Interviewer: A tryptophan sits in a loop at the site we are discussing, on a CN hydrolase domain-containing protein from unclassified Acidobacteriota.

The target sequence is: MAKTGPDMQRVPEFNVGDLASPKAAMSVAISVVLRADEIPADSPDLIVFPEGISWDQIHFAAARHPHAAIVGGVDEGGRIRAALWHAGANRIDYRKIGTDGRTKGSGLLPQAWPVYEFDDRCVGVLLCMDIDFAVFSRAVVERIQSSQHPWKFLCVPANMGSYWFEGSNIGAHLAGMHVIVCNHTNFHQVRCASFVTNTTGSKIHIQENHEPIHVKLPAPV

The starting minibinder, 94 residues long, is: MVDLDDVDDLDDMEEDVKKLKKKLEQGKNLSADDVIEAIAEILGLDPDEVKEALEEFAEDKGFSLEEVYKLVLNPDQIYRFVWIIAIFKEYKNL

Predicted structure:
Amino acid sequence: MAKTGPDMQRVPEFNVGDLASPKAAMSVAISVVLRADEIPADSPDLIVFPEGISWDQIHFAAARHPHAAIVGGVDEGGRIRAALWHAGANRIDYRKIGTDGRTKGSGLLPQAWPVYEFDDRCVGVLLCMDIDFAVFSRAVVERIQSSQHPWKFLCVPANMGSYWFEGSNIGAHLAGMHVIVCNHTNFHQVRCASFVTNTTGSKIHIQENHEPIHVKLPAPV
Amino acid sequence: MVDLDDVDDLDDMEEDVKKLKKKLEQGKNLSADDVIEAIAEILGLDPDEVKEALEEFAEDKGFSLEEVYKLVLNPDQIYRFVWIIAIFKEYKNL
């Protein structure tokens, strides 16, 4: 049991459920989109929206793509709630902790790390600037890194004019997972960068022009 | 010290940060130490506690402390730094 925060206890070494999945899927299809109508008819496995979307967009995407995991930052009256929607429900309970002054922060860590394991994958969510809160972001990253699932994803719904990924040791801190940032918004006029990384921190798909990313990642070796 | 569970404290904090942001935007000759003291006053902390939080941020991101001090002078970053400091202080003993 974690001492004073969300449960940080690692998965036991003999978790039978994890051992029943001997192979990862051959590939994972990812869409990074601003709106649900940008998602291809051939359903992706993972859909990542930015910060500032509506529950209507999440529900519309879920109705059309019922097997996808759907991630986003939902605007609930000026407060942001993380969505990680899969199989008919939001699988995490995480409200954005801080703010840049355009929304209101909760000031509270979530009761459980916003990480969801299903099938052959582990998906975690960090909302925008909350990635900069080391006591929280490091714990979420370590929880993902400790997963026995072969696919590991960190999804970052964002609405930021700049990101300090280039100025940090991102490869060392985020090793072993694909990082997916959706930083597409009509509110940013200067820079809008969304990207997907490989598992060593290198960006393998980048969009700076409000266009979606549609990518198929090969199964991990 | 700001109580992050208290909506009125959060509202007061955010209003004070808005005023600090405006001072930075107006091109006032504020040093990093001036901003650190302003943040400490806003959050009800000692300036050394603010510096401790900034040192942790620098280590986490791989920045030098000098680079972080330059960043706190950027008005577009001030809300972010106030929240970084507040969250660190509240939860550093987790």

What surrounds that tryptophan?

Designer: The target's Trp164 lies near Asp132 and Phe133, and the site extends to a glycine-rich loop around Thr99. The binder faces it mainly with helices 3 and 5. Every structure and binding effect here is a model's prediction, not an experimental finding.

Interviewer: Take Q77N/I85V, both in binder helix 5. Gln77 rests against the target's Trp164, while Ile85 has no lasting contact.

Designer: Predicted binding is improved, and this becomes the working design. Asn77 still meets Trp164 and Val85 stays off the target. Both side chains are shorter, but the contacts don't explain the gain.

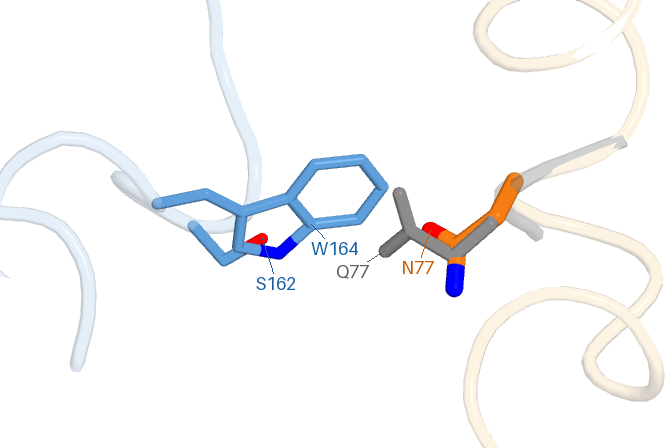
Q77N beside Ser162 and Trp164, with the old side chain gray, the new one orange and target residues blue. Dashes in these pictures mark polar contacts in a single prediction; the description keeps to bonds found in a majority of the models.

Interviewer: What about E14M/E67K? Glu14, in binder helix 1, now only grazes the target's Thr99, Lys104 and Gly105. Glu67, in helix 4, touches nothing steadily.

Designer: The calculation favors it, so both substitutions carry forward. Met14 packs against Thr99, and Lys67 brushes the target's Gly167. The binder's Trp83 gains a hydrogen bond to the Thr99 backbone, though its Asp11 loses a salt bridge to Lys104. Methionine may suit threonine's methyl group, but either substitution could be responsible.

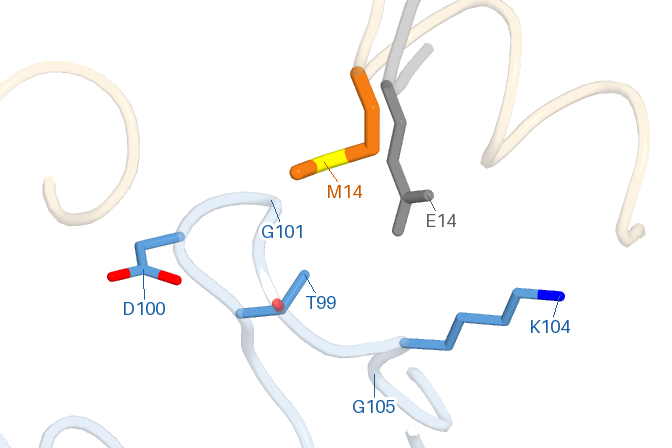
E14M with the target's Thr99, Lys104 and Gly105.

Interviewer: In L4H/R80L, the binder's Leu4 starts against the target's Gly107. Arg80, in helix 5, lies on Met129 and Trp164 and forms a salt bridge with Asp132.

Designer: Predicted binding is greatly reduced. His4 loses steady contact. Leu80 touches Met129, Asp132 and Tyr163, but cannot pair with a charge, and the binder's Phe57 and Phe81 come off Trp164. The missing salt bridge is a plausible cause, though His4 may contribute.

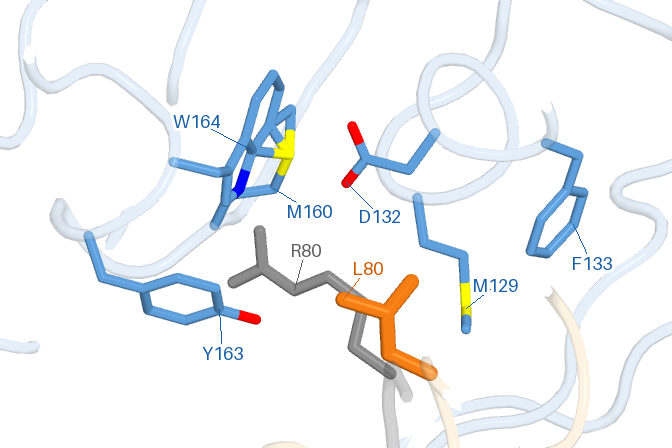
R80L among the target's Met129, Asp132, Tyr163 and Trp164.

Interviewer: L4Y/I87Y changes Leu4 again, along with helix 5's Ile87, which sits against the target's Ile97 and Phe133.

Designer: It is strongly disfavored, with no reliable placement of the binder. Tyrosine may be too bulky and polar for the hydrophobic spot Ile87 fills, but I can't separate that from the change at position 4.

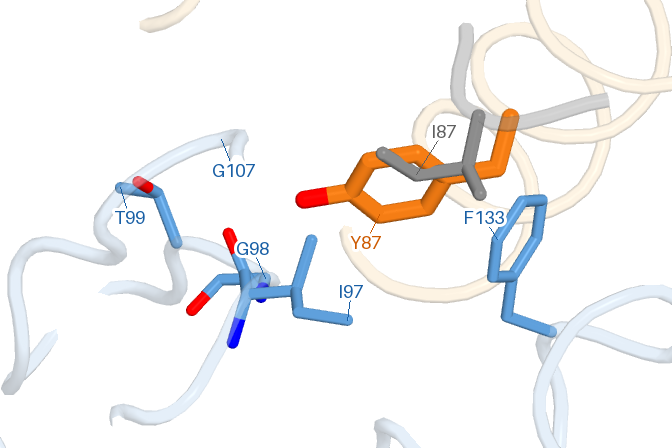
I87Y near the target's Ile97 and Phe133.

Interviewer: And L10Y/M14L, in helix 1? The binder's Leu10 skims the target's Gly105 and Ser106, and Met14 lies on Thr99.

Designer: Predicted binding is essentially unchanged, so the working design stays. Tyr10 packs on Gly105 and hydrogen-bonds to its backbone, with no evident net benefit. Leu14 keeps the Thr99 contact, suggesting that another nonpolar side chain can serve there.

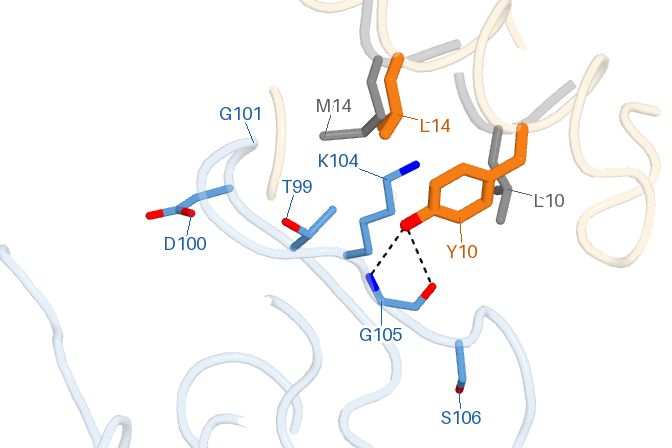
L10Y and M14L along the target's Thr99, Gly105 and Ser106.

Interviewer: How does Y79R/L94P fare? Tyr79, in helix 5, covers the target's Asp100 and Gly101. The binder's terminal Leu94 lightly touches Leu109 and Val135.

Designer: The calculation disfavors it heavily and finds no convincing arrangement. Arginine might seem a match for Asp100, but a flat ring may fit better over a glycine-containing loop. Proline could also disturb the end of the helix.

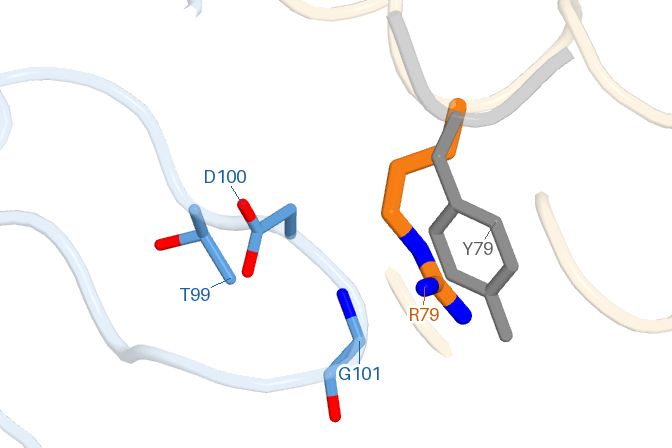
Y79R by the target's Thr99, Asp100 and Gly101.

Interviewer: D76H/R80F alters the binder's Asp76, which has no stable contact, and Arg80, the partner of the target's Asp132.

Designer: Predicted binding is sharply reduced, and the binder's position becomes uncertain. Phenylalanine offers hydrophobic surface for Met129 and Trp164 but nothing for the Asp132 charge. That fits the leucine result, although His76 is not ruled out.

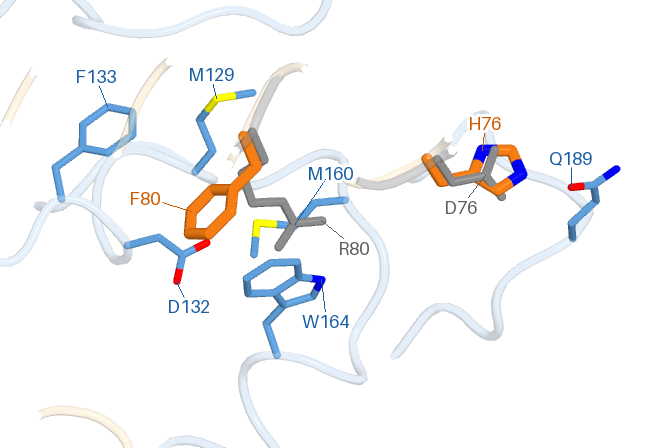
R80F and D76H, overlaid on the earlier design's pose, with the target's Met129, Asp132 and Trp164.

Interviewer: Consider M14L/I84D. The binder's Met14 touches the target's Thr99, and Ile84, in helix 5, presses against Asp132 and Phe133.

Designer: This variant is strongly disfavored and yields no trustworthy complex. Since Leu14 was tolerated earlier, suspicion falls on Asp84. It would put a negative charge beside Asp132 and remove nonpolar cover from Phe133.

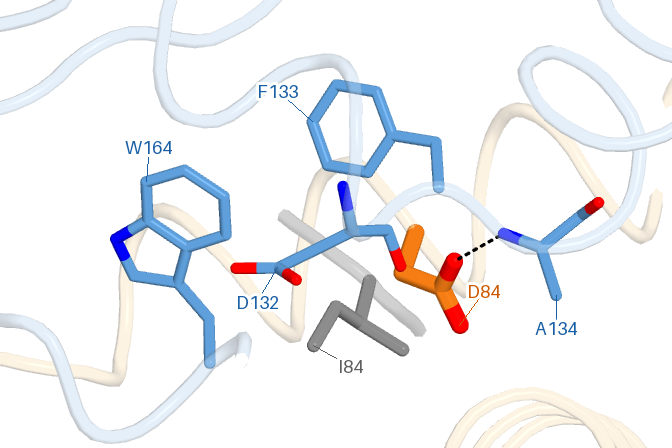
I84D next to the target's Asp132 and Phe133.

Interviewer: In E59I/D76T, neither Glu59, in binder helix 3, nor Asp76 has a steady hold on the target. What happens?

Designer: Predicted binding is about the same, and neither substitution is kept. Ile59 just reaches the target's His173, while Thr76 makes no lasting contact. These side chains seem peripheral enough to tolerate a change.

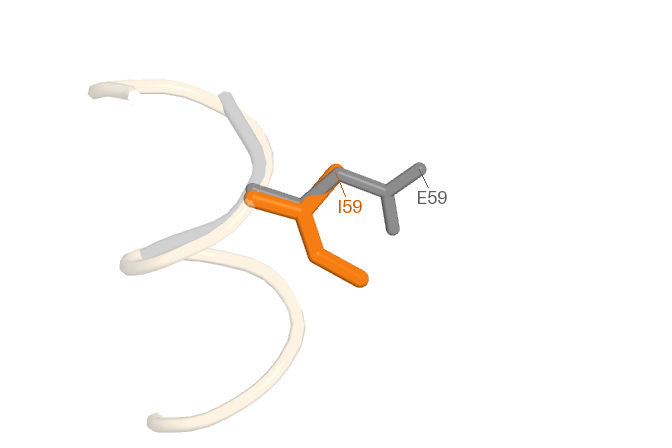
E59I, with no target residue close enough to be drawn.

Interviewer: L10F/D76E replaces the binder's Leu10, lightly touching the target's Gly105 and Ser106, and lengthens the unengaged Asp76.

Designer: The calculation disfavors it. Phe10 settles against Lys104, Glu76 remains unengaged, and the binder's Tyr91 loses contact with Val135. Unlike tyrosine, phenylalanine has no hydroxyl to offer the loop, but the contacts give no clear cause.

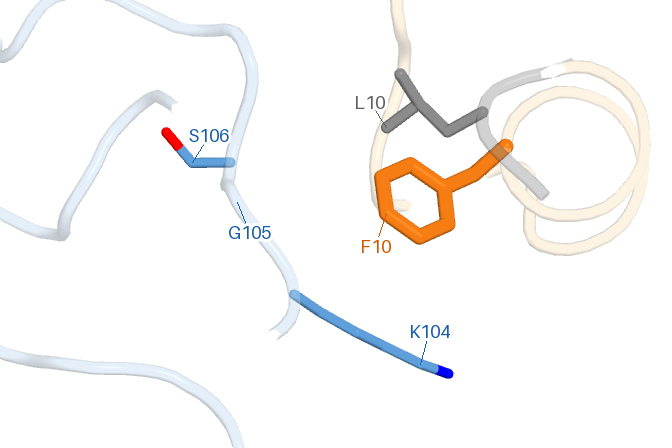
L10F beside the target's Lys104, Gly105 and Ser106.

Interviewer: W83F/Y91Q is in helix 5. Trp83 lies against the target's Gly98, Thr99, Gly107 and Phe133, and bonds to the Thr99 backbone. Tyr91 rests on Leu109 and Val135.

Designer: Predicted binding is much reduced, with no dependable binding geometry. Phenylalanine lacks both the breadth of tryptophan and its ring NH, while glutamine gives up an aromatic surface. Either loss could matter.

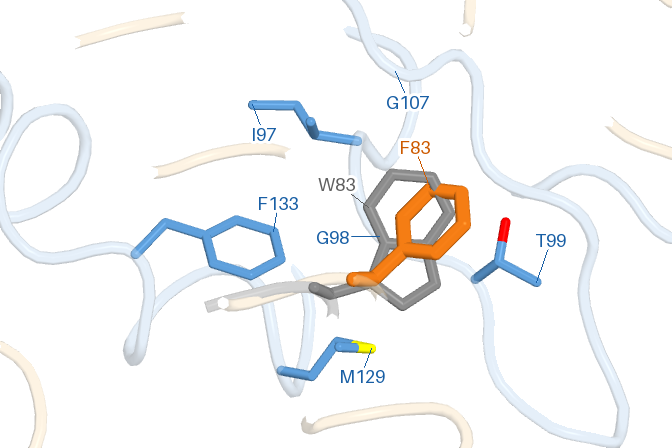
W83F with the target's Gly98, Thr99, Gly107 and Phe133.

Interviewer: K61T/W83Q changes that same tryptophan, plus Lys61 in binder helix 3, which forms a salt bridge with the target's Asp132.

Designer: It is disfavored by a wide margin. Thr61 makes a backbone hydrogen bond with Asn169, but the salt bridge is gone. Gln83 still bonds to Thr99 and touches Phe133, yet leaves Gly98 and Gly107. Keeping that hydrogen bond is not enough in this pair, perhaps because the broad ring or the lysine's charge is needed too.

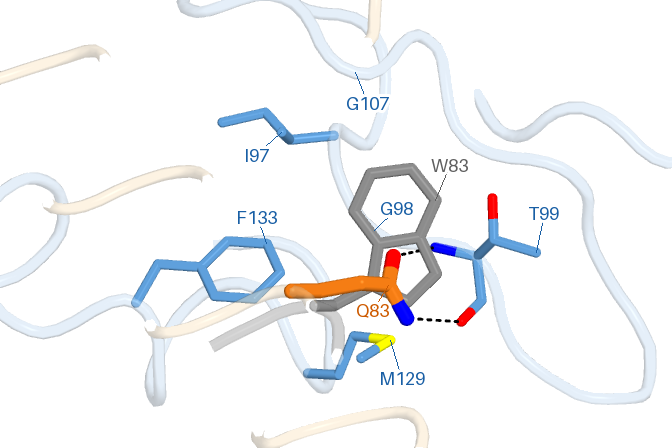
W83Q near the target's Gly98, Thr99, Gly107 and Phe133.

Interviewer: What of V7D/D60F? Val7, in binder helix 1, has no regular contact. Asp60, in helix 3, touches the target's Ala134, pairs with Arg138 and makes a backbone hydrogen bond to His173.

Designer: Predicted binding is improved, making this the working design. Phe60 spreads across Asp132, Ala134, Arg138 and His173, while Asp7 grazes the target's Arg79. The binder's Glu59 and Lys61 gain hydrogen bonds to Asn169 and Trp164, respectively, and Asp11 pairs with Lys104 again. A ring covering this patch may be worth more than an exposed salt bridge, though Asp7 may share the credit.

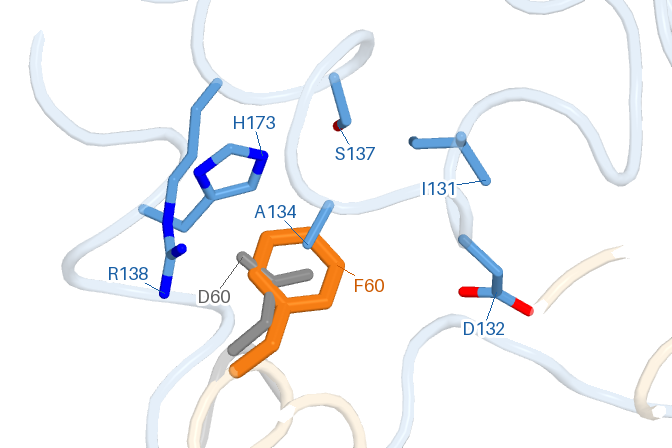
D60F with the target's Asp132, Ala134, Arg138 and His173.

Interviewer: R80Y/Y91H replaces the binder's Arg80, still paired with the target's Asp132, and Tyr91, which now packs on Leu109 and bonds to its backbone.

Designer: The calculation comes out strongly against it. Tyr80 hydrogen-bonds to Asp132 and touches Met129 and Tyr163, but not Trp164. His91 keeps the Leu109 packing without the bond, and the binder's Tyr79 leaves Asp100 and Gly101. A neutral hydroxyl is probably a poor stand-in for arginine's charge, though His91 may cost something too.

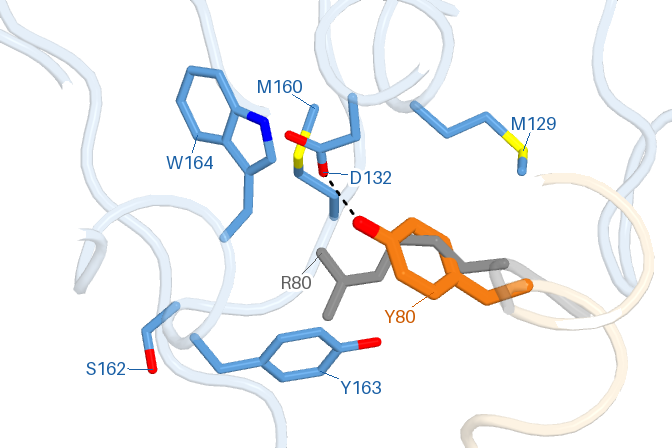
R80Y among the target's Met129, Asp132, Tyr163 and Trp164.

Interviewer: And M14N/F63N? The binder's Met14 sits on the target's Thr99, and Phe63, in the loop after helix 3, lies over Glu166 and Gly167.

Designer: Predicted binding is greatly reduced. Asn14 hardly reaches Thr99. Asn63 bonds to the Gly167 backbone, but the binder's Glu59 and Lys61 lose hydrogen bonds to Asn169, Trp164 and Ser168. Small polar groups seem unable to replace the packing at one or both positions.

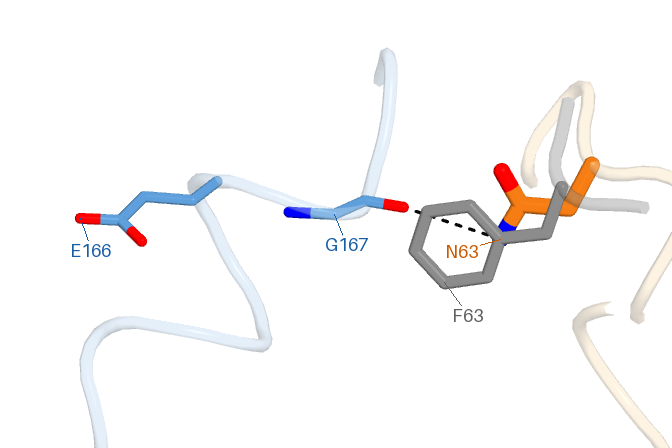
F63N beside the target's Glu166 and Gly167.

Interviewer: E56N/F60L is in binder helix 3. Glu56 makes no consistent contact, and Phe60 covers the patch around the target's Ala134 and His173.

Designer: This variant is disfavored. Asn56 brushes Ala134 and Arg138, and Leu60 touches the same residues as phenylalanine did. However, the binder's Lys61 and Gly62 lose backbone bonds to Ser168. The larger ring may hold this stretch in place better, although leucine is not tested alone.

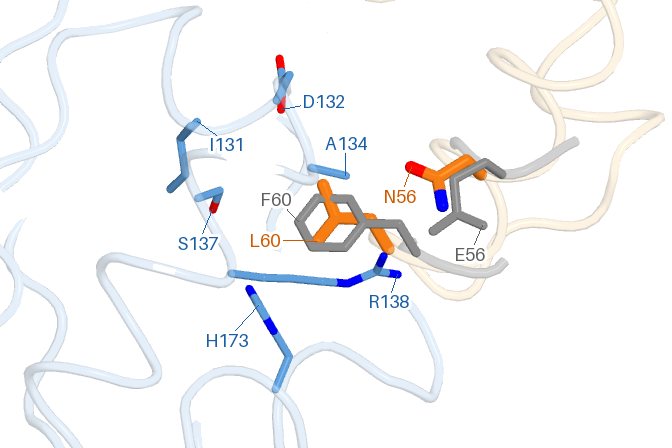
F60L and E56N near the target's Ala134, Arg138 and His173.

Interviewer: E56D/R80A shortens the binder's unengaged Glu56 and also Arg80, with its contacts to the target's Met129, Trp164 and Asp132.

Designer: Predicted binding is reduced by a large margin. Asp56 gains a salt bridge to Arg138, but Ala80 only grazes Met129, Tyr163 and Trp164, and no longer pairs with Asp132. Every variant lacking Arg80 fares far worse, whatever the accompanying substitution, which points to the arginine itself.

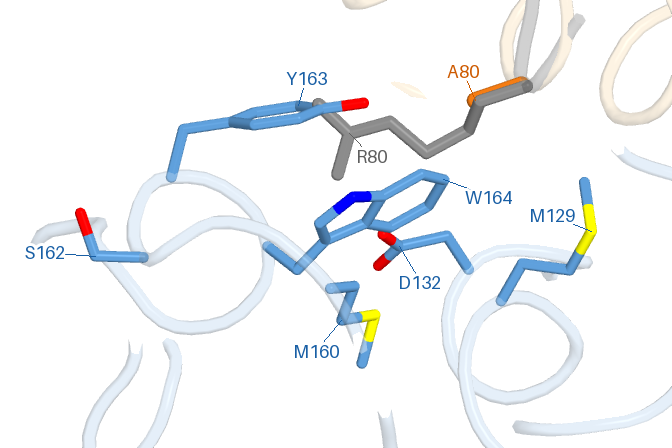
R80A with the target's Met129, Asp132, Tyr163 and Trp164.

Interviewer: Which design comes out best overall?

Designer: The one carrying V7D/E14M/D60F/E67K/Q77N/I85V, whose predicted binding is greatly improved over the start. Its interface is modelled with confidence, and its Lys67 now forms a salt bridge with the target's Glu166.

Its sequence is: MVDLDDDDDLDDMMEDVKKLKKKLEQGKNLSADDVIEAIAEILGLDPDEVKEALEEFAEFKGFSLEKVYKLVLNPDNIYRFVWIVAIFKEYKNL

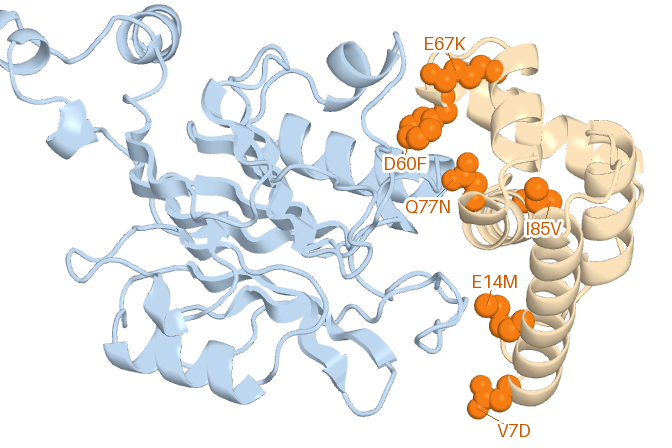
The whole final complex, with the target pale blue, the binder pale orange and side chains that differ from the start as orange spheres.

Interviewer: So what does this target want from a binder?

Designer: The predictions favor positive charge around the target's Asp132, from the binder's Lys61 and especially Arg80, which also lies against Met129 and Trp164. Along helix 5, they favor Trp83 on the Thr99 loop, nonpolar Ile84 and Ile87 against Phe133, and tyrosines at 79 and 91. Elsewhere on the binder, they prefer phenylalanine at 60 and 63, and methionine or leucine at 14.

They disfavor variants that neutralize position 80, put an acid at 84, enlarge 87 or shrink the aromatic side chains, and a new hydrogen bond or salt bridge does not rescue such variants. Because the substitutions come in pairs, each single-position preference remains an inference.